The target is an ankyrin repeat domain-containing protein from Erysipelotrichaceae.

Target sequence: MKDTLLAKELLNGVWDVDHAAVKRALTYGADANWIFNGYPILVHAVYTRDLEMVELLISHGASQVGEALGFALESGLGEMVEPLAYQGIVPKAIKVDERFGPHPERFSLPKHTLQSMQA

Starting binder sequence: PFTKKEIEVIEKFIRYLEAVYIWLKKVLKFLKEGKISKKEFKEIMEWIASLLAKSYKKFKKELKNA

The two are predicted to dock like this:
Amino acid sequence: MKDTLLAKELLNGVWDVDHAAVKRALTYGADANWIFNGYPILVHAVYTRDLEMVELLISHGASQVGEALGFALESGLGEMVEPLAYQGIVPKAIKVDERFGPHPERFSLPKHTLQSMQA
Amino acid sequence: PFTKKEIEVIEKFIRYLEAVYIWLKKVLKFLKEGKISKKEFKEIMEWIASLLAKSYKKFKKELKNA
Repeated sequence: MKDTLLAKELLNGVWDVDHAAVKRALTYGADANWIFNGYPILVHAVYTRDLEMVELLISHGASQVGEALGFALESGLGEMVEPLAYQGIVPKAIKVDERFGPHPERFSLPKHTLQSMQA
Repeated sequence: PFTKKEIEVIEKFIRYLEAVYIWLKKVLKFLKEGKISKKEFKEIMEWIASLLAKSYKKFKKELKNA
């Protein structure tokens, strides 16, 4: 239950570009490696093009940098490529089916956002 | 002449190529600095081949459907 609230706070904070909310969720125990609708939270931040958010997540333990770099390359997000490449130069694939991380079971995500990420 | 939709598809592909170029510039910098292992370089080469083929195939499909 606590993790469900933290997961909602983390995801909403990333999509709202609310750094304070995300930092608060991480401080209270949110996992910077959680997966939402098949994408690590770091990839959601890359999609929003928010470099400060990406750095915040990495500083709090986000380690799926290869997956974020692969996403940025496949999506043509050149401004996100250079900062990610400093953290890890080898990209990795994301398999959309792989998942929900520890706590994703029923979070409603904006369908528009998910479709945009998959286009 | 190309339609607005077709031009948008071409622009998207060009932006993809620009992202790859930025990445490869960083790869080259790290190679010169001795920061890339042979294992990492092999993985990078596999990614270049796969990524370019996938992106070109997607580009052709999107252009045809525009």

All structures and effects on binding described here are computed, and none has been tested by experiment.

The first variant puts arginine in place of Ile22, on the binder's first helix, and predicted affinity falls. Isoleucine rests against the target's Gly78, Val81 and Glu82, whereas the arginine variant cannot be placed on the target with confidence. A long, charged side chain may suit this partly nonpolar patch poorly, but there is no reliable structure to show it. The starting design remains the current lead.

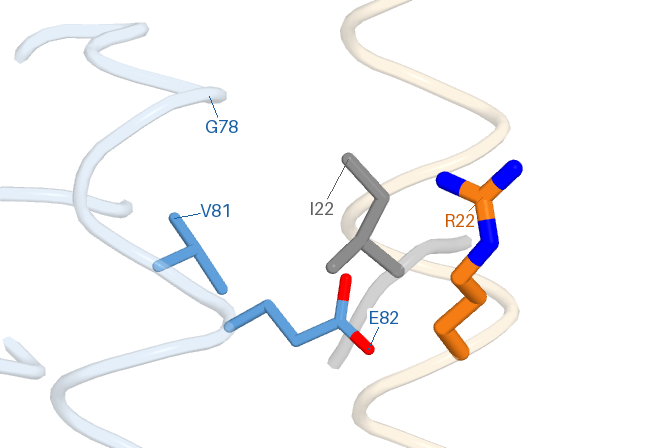
Arginine in place of Ile22 near the target's Gly78, Val81 and Glu82, with the old side chain gray, the new one orange and target residues blue. Throughout, dashed lines are the polar contacts of just the one model drawn; the description keeps to bonds found in a majority of the models.

With isoleucine in place of Lys26 and phenylalanine in place of Trp47, the design is expected to be a much stronger binder. Ile26 gives up lysine's salt bridge to the target's Glu82 and hydrogen bond to Tyr86, but still lies against both, along with Ala85 and Ile89. On the binder's second helix, Phe47 keeps tryptophan's contacts with the target's Gly70, Pro91 and Lys92, trades Ala93 for Leu73 and Glu74, and loses a hydrogen bond to the Pro91 backbone. Nonpolar fit seems to outweigh the lost polar bonds, though neither swap can be credited alone. Both go into the current lead.

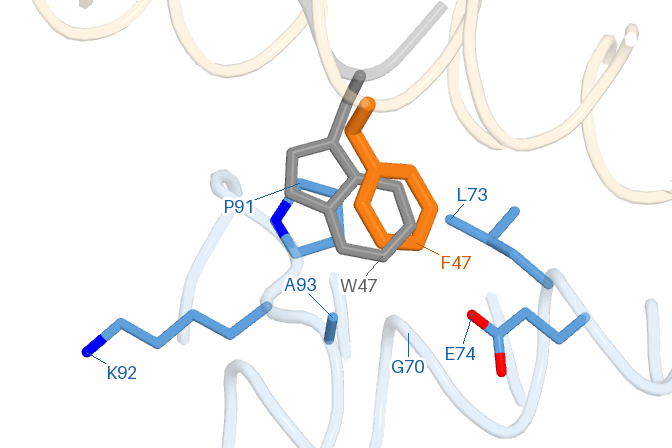
Phenylalanine in place of Trp47, with the target's Gly70, Leu73, Glu74, Pro91, Lys92 and Ala93.

Tyrosine in place of Ala19 lowers predicted affinity. The small alanine on the first helix sits against Gly76 in a target loop. Tyrosine reaches Gly78 instead, and the binder's Ile22 loses its hold on the target's Gly78 and Val81. The ring probably crowds out its neighbor, a cost that a new hydrogen bond from the binder's Tyr16 to the backbone of target Leu73 does not repay. Ala19 stays.

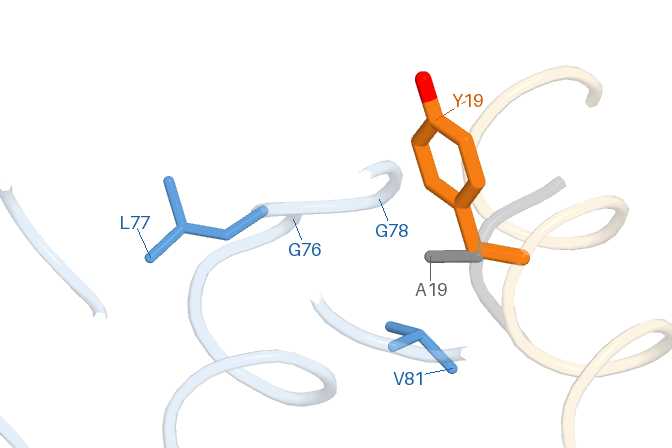
Tyrosine in place of Ala19, beside the target's Gly76, Leu77, Gly78 and Val81.

Next comes tyrosine in place of Trp23, and predicted affinity rises. Tryptophan touches the target's Leu73 and Pro91 and forms a hydrogen bond to the backbone of Ile89. Tyrosine preserves all of this and also meets Leu69, Val81 and Ala85, which suggests that the slimmer ring settles better into this hydrophobic patch. Nearby on the first helix, Ile22 lets go of the target's Glu82, and Ile26 of the target's Ile89. Tyr23 joins the current lead.

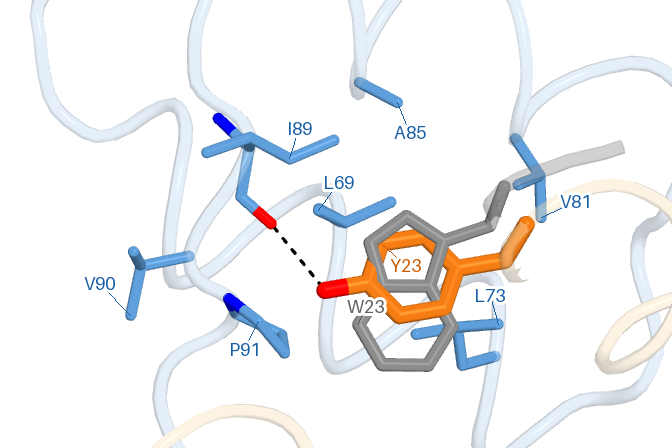
Tyrosine in place of Trp23, among the target's Leu69, Leu73, Val81, Ala85, Ile89 and Pro91.

A variant with threonine in place of Arg15 and arginine in place of Ile26 is expected to be a far weaker binder. Position 15 only grazes the target's Gly76 with either side chain. Arg26 gains a salt bridge to the target's Glu82 but loses Tyr86, while the binder's Tyr16 shifts from target Ser75 to Glu74. The contacts make position 26 the likelier cause, without isolating it. Neither swap is kept.

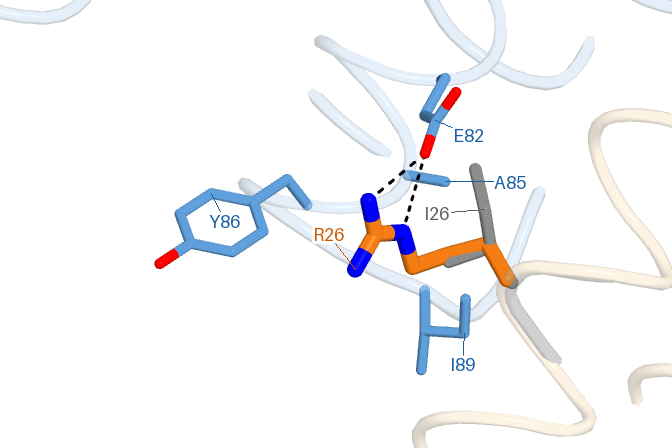
Arginine in place of Ile26, facing the target's Glu82, Ala85, Tyr86 and Ile89.

With asparagine in place of Tyr23 and histidine in place of Ser55, predicted affinity falls sharply. Of the broad target patch that tyrosine covers, the short, polar asparagine reaches only Leu73, and the hydrogen bond to Ile89 is gone. His55 bonds to the backbone of the target's Glu74, where serine has no lasting contact. Elsewhere, the binder's Tyr16 and Phe47 lose target Ser75 and Glu74, respectively. Vacating the hydrophobic patch is the most plausible cost, and the pair is dropped.

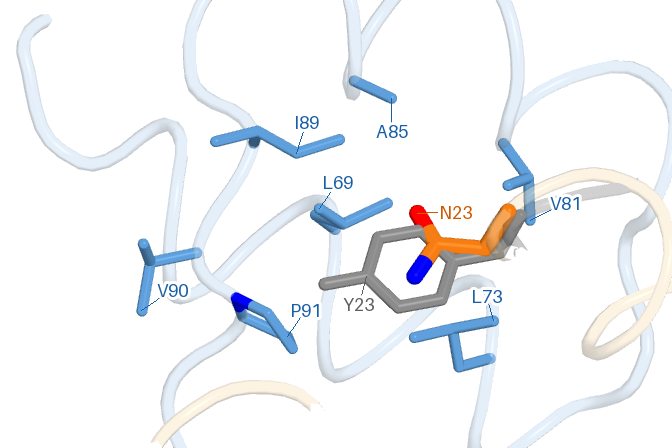
Asparagine in place of Tyr23, with the target's Leu69, Leu73, Val81, Ala85, Ile89 and Pro91.

Arginine in place of Ile22 returns, now with alanine in place of Ile36, and the result is expected to be a weaker binder. Arg22 merely brushes the target's Gly78 and Glu79, where isoleucine sits against Gly78 and Val81. In the binder's loop, Ala36 no longer reaches the target's Ile89, and the binder's Tyr23 also stops packing against that residue. Both swaps remove nonpolar contact, so either could contribute. The current lead stands.

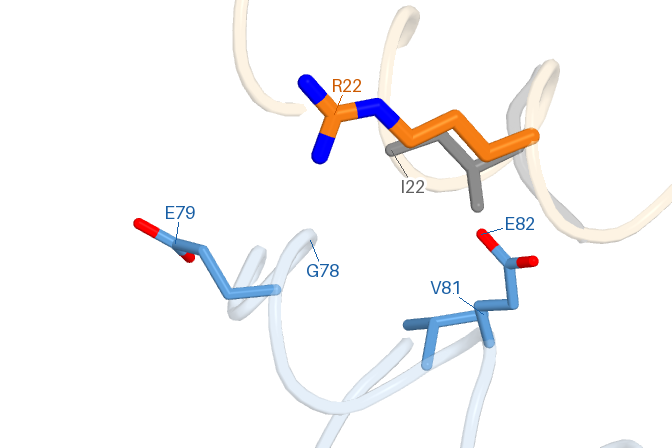
Arginine in place of Ile22, near the target's Gly78, Glu79, Val81 and Glu82.

Asparagine in place of Tyr16, together with histidine in place of Ser55, raises predicted affinity. Tyrosine lies against the target's Ser75 and Gly76, while asparagine makes a hydrogen bond to the Gly76 backbone, a natural partner for a small amide. His55 settles against the target's Glu74, which serine does not engage, although the binder's Phe47 loses its own contact there. The gain could come from either swap or both, and the current lead takes the pair.

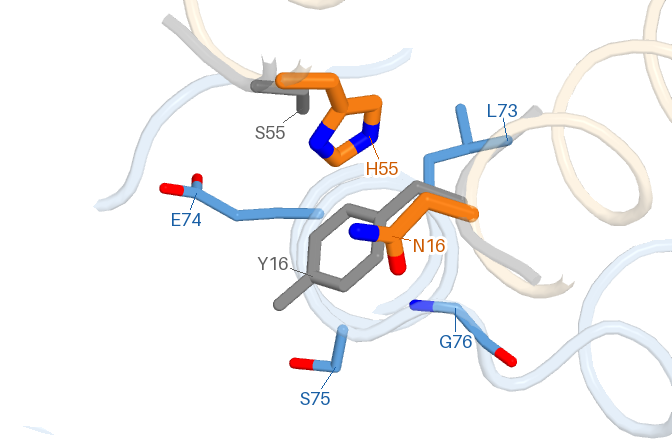
Asparagine in place of Tyr16 and histidine in place of Ser55, with the target's Leu73, Glu74, Ser75 and Gly76.

When the binder carries valine in place of Ile22 and glycine in place of Glu40, predicted affinity falls. Valine keeps the target's Val81 but not Gly78, and glycine gives up glutamate's contact with Val90. The binder's Tyr23 loses both its packing and its hydrogen bond with target Ile89, and Ile26 parts from target Tyr86. New contacts appear from the binder's Phe30 and Lys35 to target Gln87, and from its Glu43 to target Val90. The interface appears to shift, perhaps because glycine loosens the second helix. Both swaps are set aside.

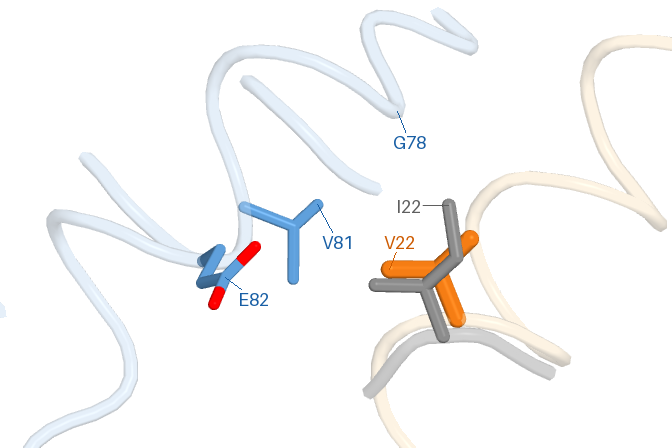
Valine in place of Ile22, beside the target's Gly78, Val81 and Glu82.

Tryptophan in place of Phe30 and phenylalanine in place of Leu51 give what is expected to be a weaker binder. Phe30 touches the target's Tyr86 and Ile89; tryptophan spreads from Ala85 to Gly88 but leaves Ile89. Phe51 meets the target's Leu73 and Glu74, as leucine does. The binder's Asn16 switches its backbone bonding from target Gly76 to Leu73 and Glu74, and its Lys12 gains a salt bridge to target Glu98. However, the binder's Tyr23 loses target Leu73 and Val81, so the added bulk may unseat that ring. The current lead is unchanged.

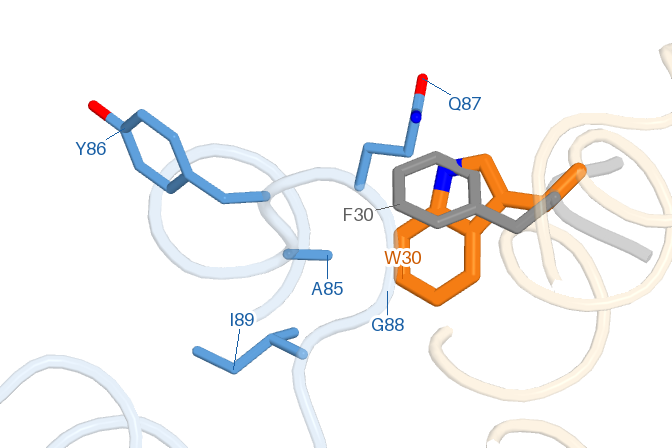
Tryptophan in place of Phe30, along the target's Ala85, Tyr86, Gln87, Gly88 and Ile89.

With glutamate in place of Ile26 and glutamine in place of Leu51, predicted affinity falls steeply. Glu26 brings a negative charge close to the target's Glu82 and loses Tyr86, while Gln51 only skims the target's Leu73 and Glu74. The binder's Tyr23 and Val27 both disengage from target Ile89, though its His55 gains a hydrogen bond to the backbone of target Leu73. Charge repulsion and lost nonpolar packing probably add up, and neither swap goes forward.

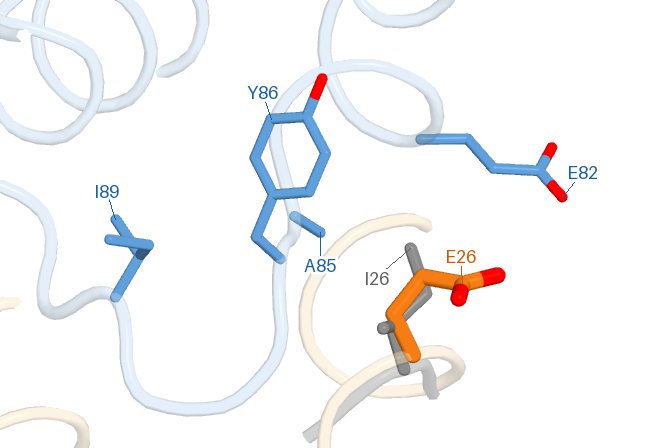
Glutamate in place of Ile26, with the target's Glu82, Ala85, Tyr86 and Ile89.

Valine in place of Ile22, this time with glycine in place of Ile44, leaves predicted affinity about the same. Valine holds the target's Val81 and exchanges Gly78 for Glu82. Gly44 gives up the target's Ile89 and Val90 and hardly reaches Pro91. The binder's Glu40 picks up target Ile89, while its Tyr23 loses target Val81 and Ala85. The contacts do not readily explain why these losses cost so little. The current lead keeps both isoleucines.

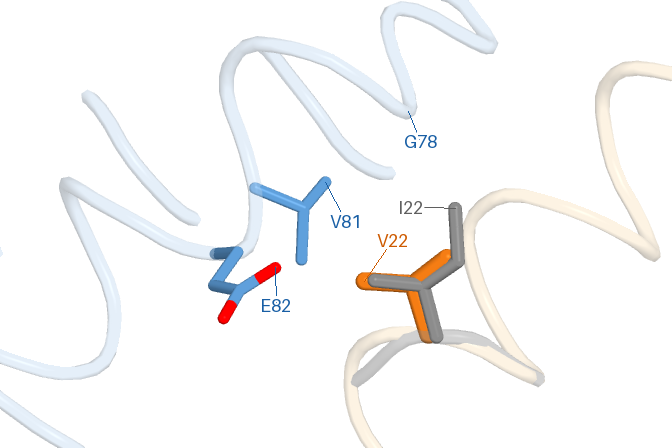
Valine in place of Ile22, shown with the target's Gly78, Val81 and Glu82.

A variant carrying phenylalanine in place of Ala19 and histidine in place of Leu51 is expected to be a weaker binder. Phe19 extends from the target's Gly76 to Gly78 and, as with tyrosine here, the binder's Ile22 loses target Gly78 and Val81. The bond from binder Asn16 to target Gly76 also disappears. His51 retains the target's Glu74 but not Leu73. The repeated pattern suggests that position 19 has little room for a ring, though His51 may share the blame. Both swaps are left behind.

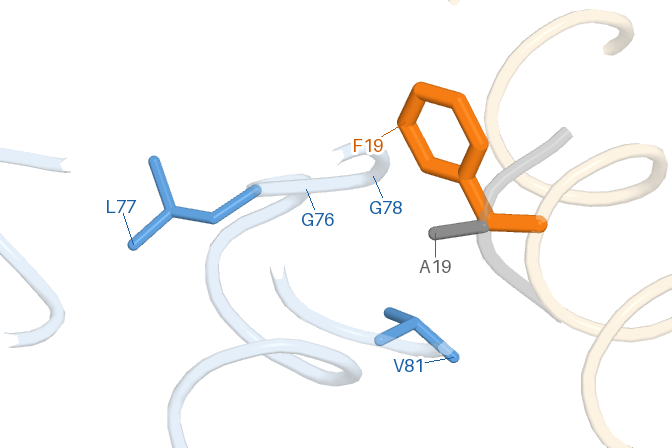
Phenylalanine in place of Ala19, near the target's Gly76, Leu77, Gly78 and Val81.

Putting isoleucine in place of Tyr23 and lysine in place of Ile26 lowers predicted affinity. Ile23 still meets the target's Leu69, Leu73 and Pro91, but misses Val81, Ala85 and Ile89 and has no hydroxyl for the hydrogen bond. Lys26 forms a salt bridge with the target's Glu82 and bonds to the backbones of Glu82 and Ala85, but loses Tyr86. The binder's Val27, Phe30 and Ile36 all leave target Ile89, while its Phe30 and Lys35 reach target Gln87. The extra polar bonds apparently cannot replace the lost packing, and the current lead holds.

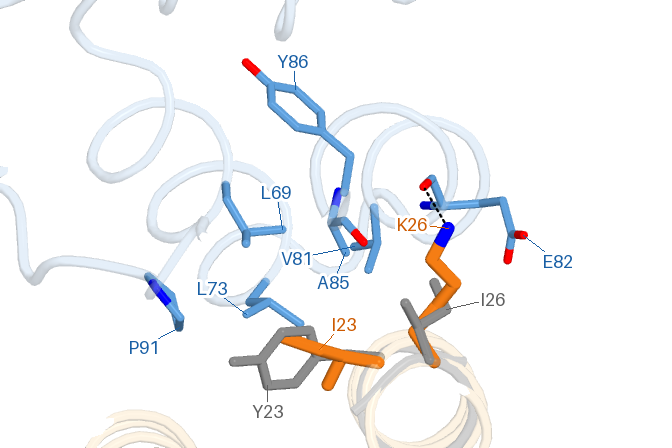
Isoleucine in place of Tyr23 and lysine in place of Ile26, with the target's Leu69, Leu73, Val81, Glu82, Ala85, Tyr86 and Pro91.

With serine in place of Pro1 and serine in place of Thr3, predicted affinity is essentially unchanged. Both positions lie at the binder's N-terminus and make no lasting contact with the target before or after, which probably explains the result. The swaps are not adopted.

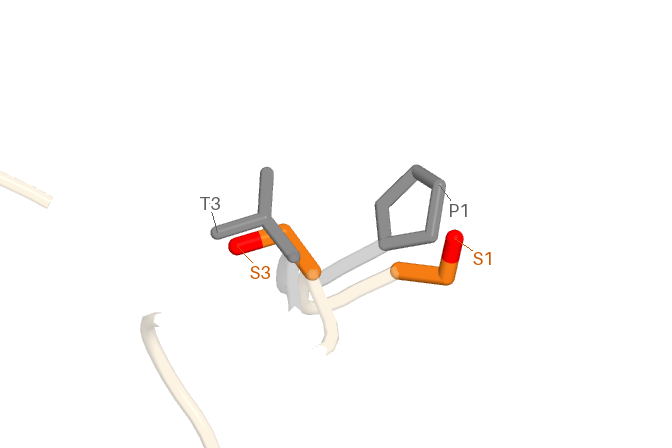
Serine in place of Pro1 and of Thr3, with no target residue close enough to be drawn.

Lysine in place of Leu51 is expected to make a weaker binder. Leucine lies against the target's Leu73 and Glu74; lysine adds a salt bridge to Glu74 but loses Leu73. Because this swap comes alone, it is the clearest sign that nonpolar contact here may be worth more than a charge pair, particularly as the binder's Lys54 already pairs with that glutamate. Leu51 stays.

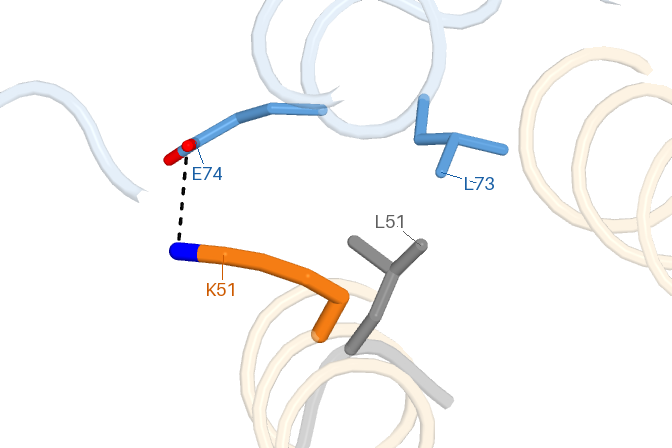
Lysine in place of Leu51, beside the target's Leu73 and Glu74.

The best design overall differs from the start by carrying Asn16, Tyr23, Ile26, Phe47 and His55. It is expected to be a much stronger binder, and its interface is modeled with confidence.

Final binder sequence: PFTKKEIEVIEKFIRNLEAVYIYLKIVLKFLKEGKISKKEFKEIMEFIASLLAKHYKKFKKELKNA

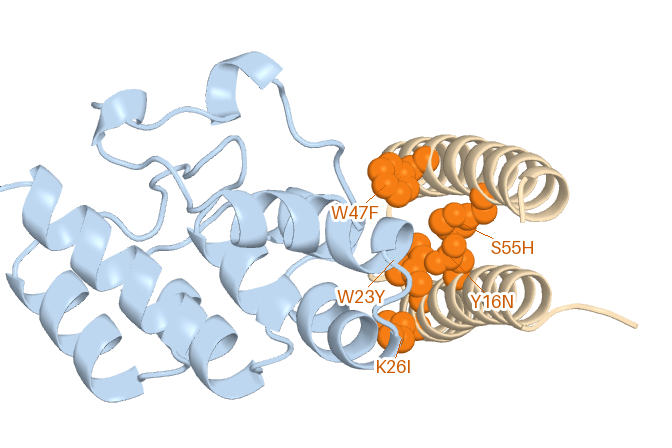
The whole final complex, with the target pale blue, the binder pale orange and the side chains that differ from the start as orange spheres.

The predictions favor a binder that covers this target's nonpolar surface with closely fitting side chains. At the center, position 23 does best with tyrosine, which spans the patch around the target's Leu69, Leu73, Val81 and Pro91 and bonds to the Ile89 backbone. Around it, the favored binder residues are isoleucine at 22 and 26, phenylalanine at 30 and 47, leucine at 51 and a small alanine at 19, with Val27, Ile36 and Ile44 helping to enclose the target's Ile89. Polar residues suit the edge, where the binder's Asn16 bonds to target Gly76 and its Lys54 and His55 meet target Glu74. Several of these preferences rest only on paired swaps.

The predictions argue against rings at binder position 19, shorter nonaromatic side chains at 23, and charges at 22, 26 or 51, even where a target glutamate offers a salt bridge.